Interviewer: The target is a DUF7716 domain-containing protein from Gammaproteobacteria.

Target sequence: MNITSFFGQPESLLCWIGKCIEQPGLSYWLVYQDLAEGESLQLTTPLFPIVNDMRDLSDAEIDAFEDGLSRNDYSYLLNTDQIEDVIYNLKQQKAQPSEQELLEAIIFYYERDAFIDI

Starting minibinder: MSPELEEFIRELERYMKGFAASIRELLERAGIEDLEKAKEVHRVYLAVKLSAPRGFEIEEVADAFLEALREEGVEGLRELLEEYRRRREERERR

Backbone model:
């Protein structure tokens, strides 16, 4: 199955952060093309939205989605609800976090499945 | 952890990094070594994480998930998922 047929137009991680701040309640899963060894996510990293609602998938559909990502060298980052939660949590700790602080908090959440403490 | 389960987690780490780390810890803490059970837990955990109410509840979801899994197994997880879906629906109506 061609997983990329489910992708919408990619936008940078920074752009998605802005959308999550300005227009909360979006419901997209965000995917990125696997990074080269030693590279990390950046504010400029393109993120592809998945245009189907992934929350209601059957077990078989979840397996097919994950298999499609793996075979095509894509990785799931987070959905926009999770990015909204990270932003909200960080702002409870610092009212005006920088773009780099937002990136760090998102990476921490993605890698640790927990909110960062600053 | 069995070789088959370790391979499953390693494959998951390639494309769902944060969730894979969480699942590894959860399976280890719960003592789950059966591959098919681990896959089922993974699917429900993902659904629960994505249905969690906003903000306050990410740490609470993880603790509640582990408690439900330890006490009631996968059925407890499915009940927790249904509860979070109800809460999410109420939030969206507001």

All structures and binding outcomes here are computed predictions, not measurements.

What comes of arginine in place of the binder's Ser22?

Designer: The mutant is far more likely to bind, by the model. Serine already hydrogen-bonds to the target's Asp113 from helix 2. Arginine, longer and positively charged, forms a salt bridge with that aspartate and a hydrogen bond to its backbone. That pairing probably explains the gain, though the binder also shifts. This becomes the parent, the best design so far and the base for further edits.

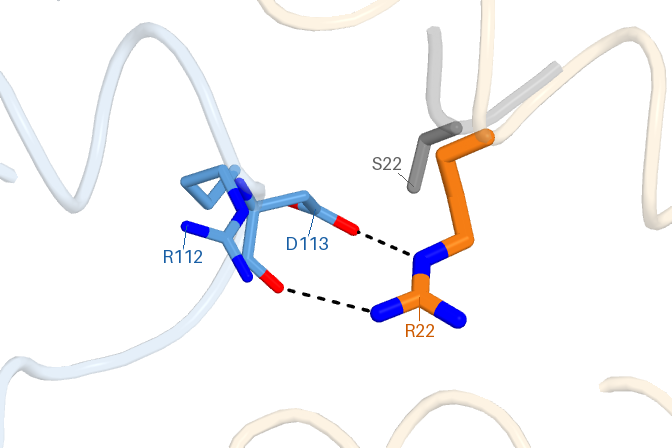
Arginine (orange) in place of the binder's Ser22 (gray), with the target's Arg112 and Asp113 (blue). These views use one predicted model apiece and draw its polar contacts as dashes; the text goes by what most predictions agree on, which may be fewer bonds.

Interviewer: And phenylalanine in place of Leu50?

Designer: It is predicted to be strongly deleterious. Leucine, on helix 3, rests against the target's Asn79 and Gln82. Phenylalanine keeps both and adds Trp29 and Tyr76, but the binder's Tyr15 and Met16 lose contacts with those aromatic residues. The ring may be crowding them out.

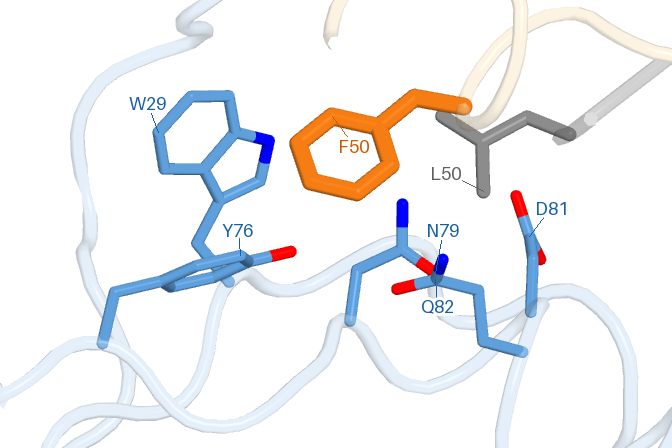
Phenylalanine in place of Leu50, with the target's Trp29, Tyr76, Asn79 and Gln82.

Interviewer: What about tryptophan in place of Tyr15, with aspartate in place of Tyr45?

Designer: By the model, this mutant is much less likely to bind than the parent. On helix 1, tryptophan still lies against the target's Glu66 but loses tyrosine's hydrogen bond to it. On helix 3, aspartate gives up the hydrogen bond to the target's Asp113, whose negative charge may repel it. Either edit could be responsible.

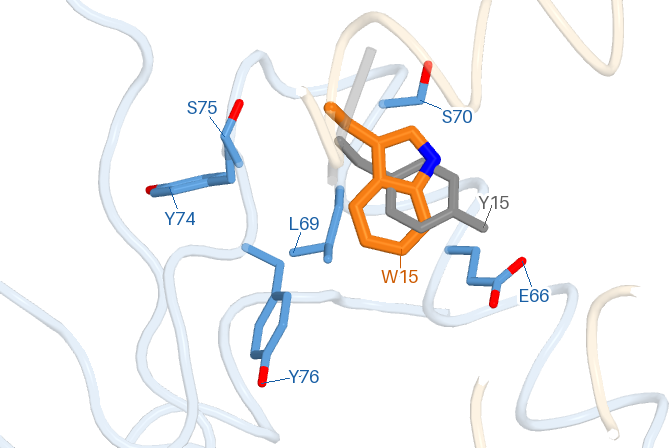
Tryptophan in place of Tyr15, with the target's Glu66, Leu69 and Tyr76.

Interviewer: Asparagine in place of Arg22, and leucine in place of Lys49?

Designer: Together they are predicted to be highly deleterious. Both salt bridges to the target's Asp113 disappear, and the binder shifts. Asparagine manages a hydrogen bond there, while leucine, on helix 3, finds no lasting partner. This suggests the aspartate is best met with positive charge.

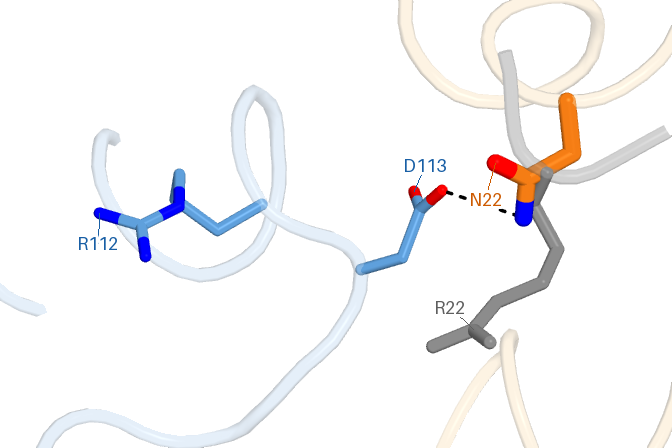
Asparagine in place of Arg22, with the target's Arg112 and Asp113.

Interviewer: How about glycine in place of Met16, plus leucine in place of Ala47?

Designer: The pair is predicted to be beneficial, so this mutant is the new parent. Methionine, in the loop after helix 1, lies against the target's Trp29 and Tyr76, whereas glycine only grazes Tyr110. On helix 3, leucine reaches the target's Arg55, where alanine has no stable contact. Added packing or a more flexible loop could help, but their effects can't be separated.

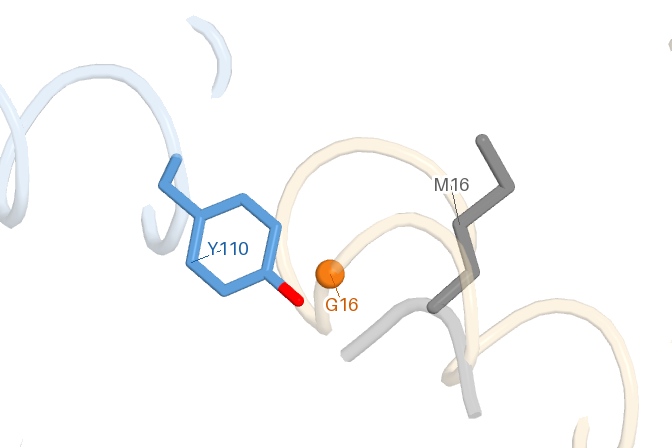
Glycine in place of Met16, with the target's Tyr110 and the old binder overlaid on the new pose.

Interviewer: Tyrosine in place of Gly18, with histidine in place of Ile58?

Designer: That mutant is far less likely to bind, by the model, and has no reliable placement on the target. In the parent, Gly18 on helix 2 makes a backbone hydrogen bond with the target's Glu111, and Ile58 on helix 4 sits against the target's Tyr109, Asp113, Ala114 and Phe115. A ring might obstruct the first contact, and polar histidine might suit the second poorly.

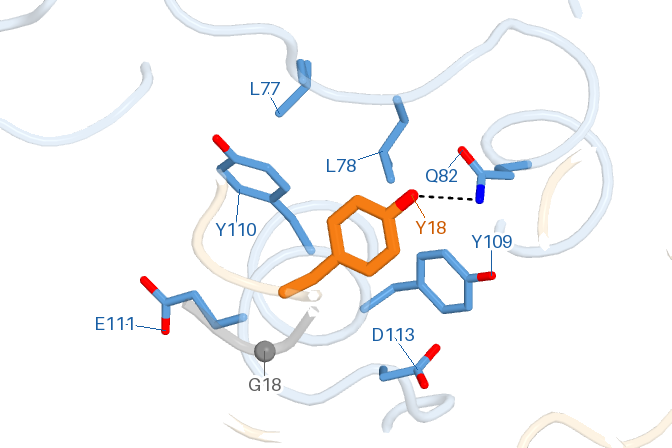
Tyrosine in place of Gly18, with the target's Tyr109, Tyr110, Glu111 and Asp113.

Interviewer: What happens with tyrosine in place of Arg14 and isoleucine in place of Arg43?

Designer: They are predicted to be deleterious, though with some doubt. Arg14, on helix 1, forms a salt bridge with the target's Asp34, and Arg43, on helix 3, does so with the target's Asp59 and Asp63. The replacements still touch the target in a shifted pose, but neither can pair with those charges.

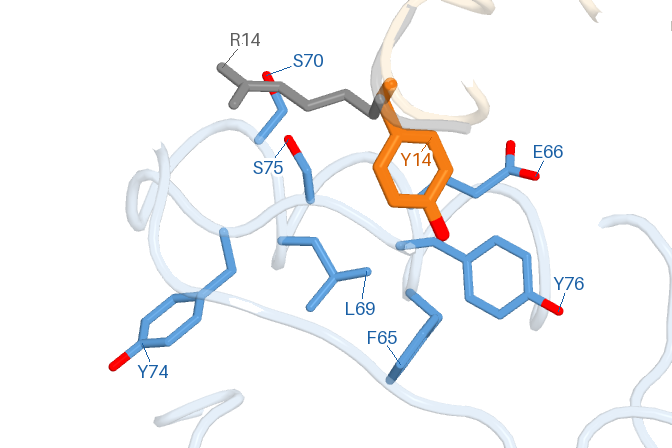
Tyrosine in place of Arg14, with the target's Glu66, Ser75 and Tyr76.

Interviewer: And lysine in place of Tyr15?

Designer: The model makes it much less likely to bind. Tyrosine presses against the target's Glu66 and Tyr76 and hydrogen-bonds to the glutamate. Lysine could in principle pair with that acid, but the binder moves and it bonds to the target's Ser70 instead. Charge seems a poor substitute for the ring.

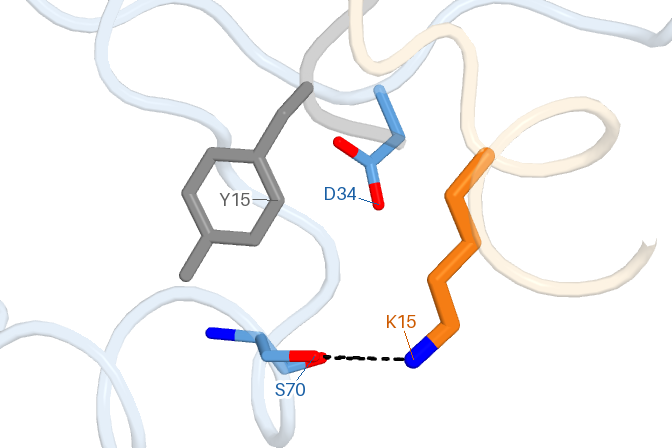
Lysine in place of Tyr15, with the target's Asp34 and Ser70 and the old binder overlaid on the new pose.

Interviewer: Alanine in place of both Tyr15 and Arg54?

Designer: This is predicted to be severely deleterious, with no trustworthy pose. Besides the tyrosine ring, it removes a loop arginine that forms salt bridges with the target's Glu84 and Asp85 and leans on Tyr88. Alanine is presumably too small for either job, though each edit's share is unknown.

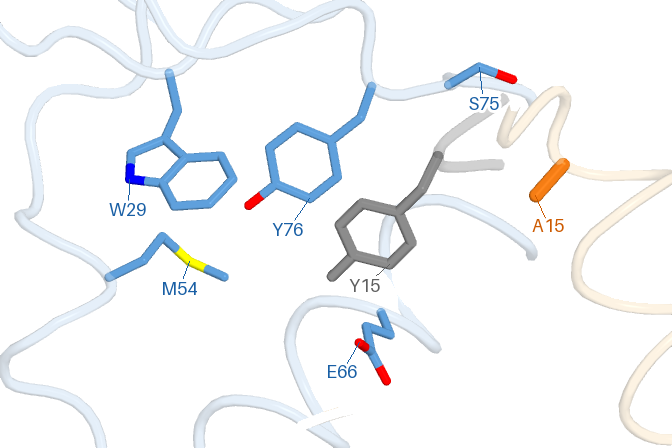
Alanine in place of Tyr15, overlaid on the parent's pose, with the target's Glu66, Ser75 and Tyr76.

Interviewer: What about asparagine in place of Leu50, with isoleucine in place of Leu77?

Designer: It is far less likely to bind, by the model, which cannot settle on a complex. The parent's Leu50 nestles against the target's Trp29, Asn79 and Gln82, while the binder's Leu77, on helix 5, makes no consistent contact. Lost nonpolar packing at position 50 is the likelier cause, but the other edit could affect the binder's fold.

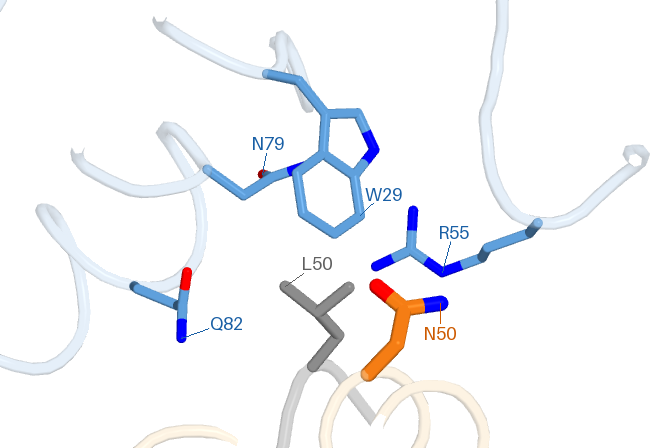
Asparagine in place of Leu50, overlaid on the parent's pose, with the target's Trp29, Arg55, Asn79 and Gln82.

Interviewer: Arginine in place of Gly18?

Designer: That single edit is predicted to be strongly deleterious, and leaves the pose uncertain. Glycine's backbone bond to the target's Glu111 probably needs a close approach that leaves no room for a large side chain, even a positive one near acidic residues.

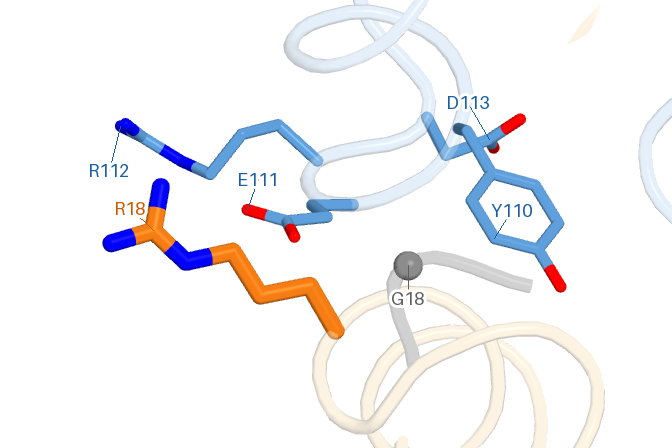
Arginine in place of Gly18, overlaid on the parent's pose, with the target's Tyr110, Glu111, Arg112 and Asp113.

Interviewer: How does aspartate fare in place of both Leu50 and Ile58?

Designer: By the model, the mutant is much less likely to bind, and no convincing complex emerges. Both original side chains are hydrophobic and touch aromatic target residues. Burying charges there is probably costly, especially on such an acidic surface.

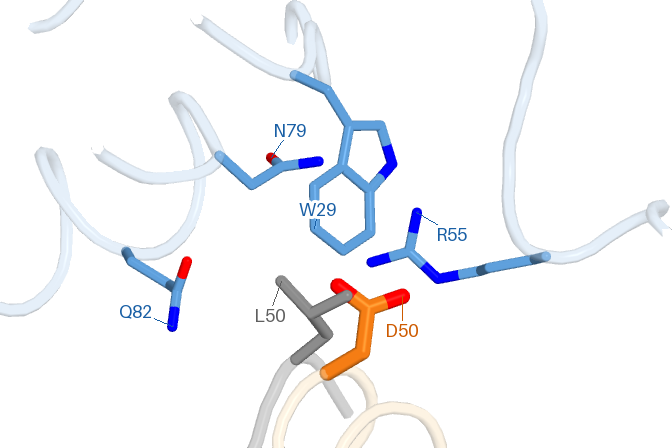
Aspartate in place of Leu50, overlaid on the parent's pose, with the target's Trp29, Arg55, Asn79 and Gln82.

Interviewer: Leucine in place of Phe56, and valine in place of Ile58?

Designer: This mutant is more likely to bind, by the model, and becomes the parent. The loop's phenylalanine contacts the target's Asp85 and Phe115, while leucine merely brushes the latter. Valine keeps the same partners as isoleucine. The contacts don't explain the gain.

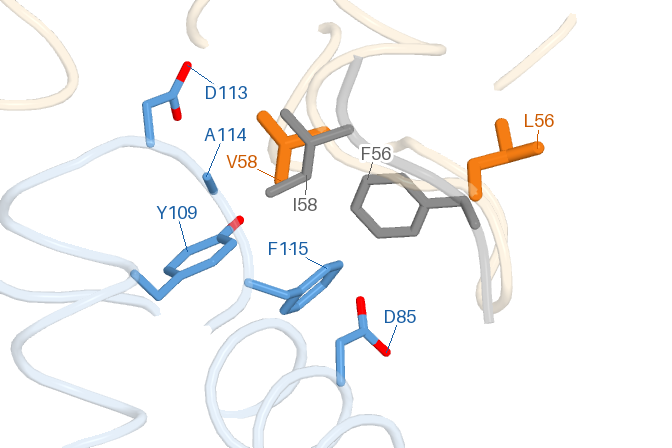
Valine in place of Ile58 and leucine in place of Phe56, with the target's Asp85, Tyr109, Asp113, Ala114 and Phe115.

Interviewer: And glutamine in place of Arg14?

Designer: It is predicted to be highly deleterious. Arginine pairs with the target's Asp34 and hydrogen-bonds to the backbone at Tyr74 and Tyr76. With glutamine the binder sits differently, and the new residue only skims the target's Lys91. Arginine's charge and reach may help set the orientation.

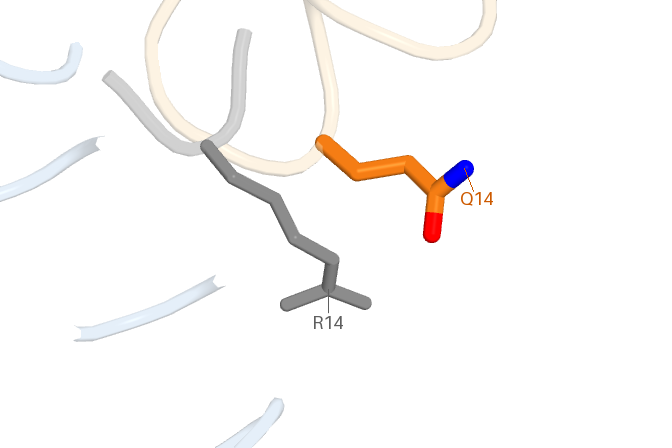
Glutamine in place of Arg14, with the old binder overlaid on the new pose and no target residue near enough to draw.

Interviewer: Glycine in place of Arg14, with methionine in place of Lys49?

Designer: The model rates it far less likely to bind. Glycine makes a backbone hydrogen bond to the target's Tyr110, and methionine has only glancing contact with the target's Asp85 and Tyr109. Neither keeps its predecessor's salt bridge, to Asp34 and Asp113 respectively, which plausibly explains the drop.

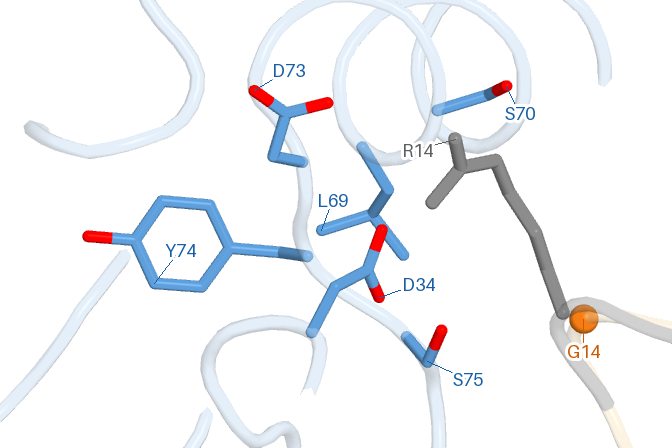
Glycine in place of Arg14, with the target's Asp34, Ser70, Tyr74 and Ser75.

Interviewer: What about aspartate in place of Val58?

Designer: The edit is predicted to be strongly deleterious. Aspartate gains hydrogen bonds to the target's backbone at Ala114 and Phe115, but loses valine's packing against Tyr109 and Phe115 and puts a negative charge beside Asp113. Those costs apparently outweigh the new bonds.

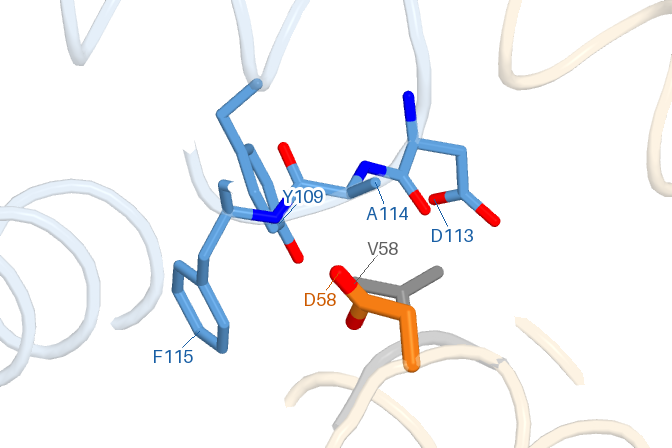
Aspartate in place of Val58, with the target's Tyr109, Asp113, Ala114 and Phe115.

Interviewer: Which design ranks highest overall?

Designer: The current parent, which carries Gly16, Arg22, Leu47, Leu56 and Val58. By the model, it is far more likely to bind than the starting design.

Its sequence: MSPELEEFIRELERYGKGFAARIRELLERAGIEDLEKAKEVHRVYLLVKLSAPRGLEVEEVADAFLEALREEGVEGLRELLEEYRRRREERERR

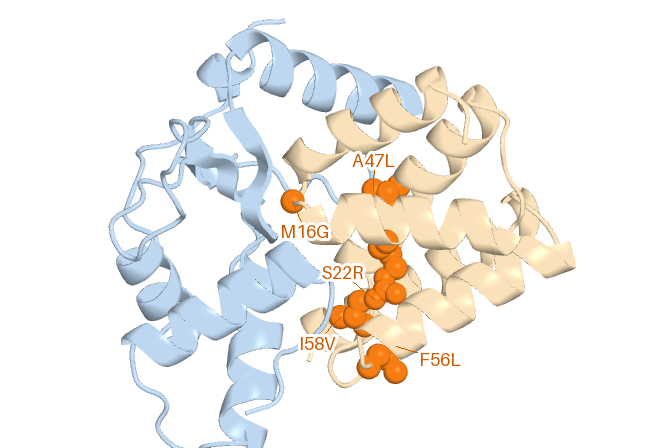
The whole final complex, with the target pale blue, the binder pale orange and side chains that differ from the start as orange spheres.

Interviewer: What does this target want from a binder?

Designer: The predictions favor positive side chains facing its acids. The clearest cases are the binder's Arg22 at the target's Asp113 and the binder's Arg14 at the target's Asp34. The binder's Lys49, Arg54 and, less certainly, Arg43 fit the pattern, though each changes only alongside another edit.

They also favor tyrosine at binder position 15, to pack against and hydrogen-bond with the target's Glu66, and glycine at 18, where the backbones meet. Modest aliphatic side chains suit the aromatic patches: leucine at 50 against the target's Trp29, and valine or isoleucine at 58 against its Tyr109 and Phe115.

They argue against removing those positive charges, adding bulk at 18, or using phenylalanine at 50 or aspartate at 58. Polar side chains at 50 are probably best avoided too.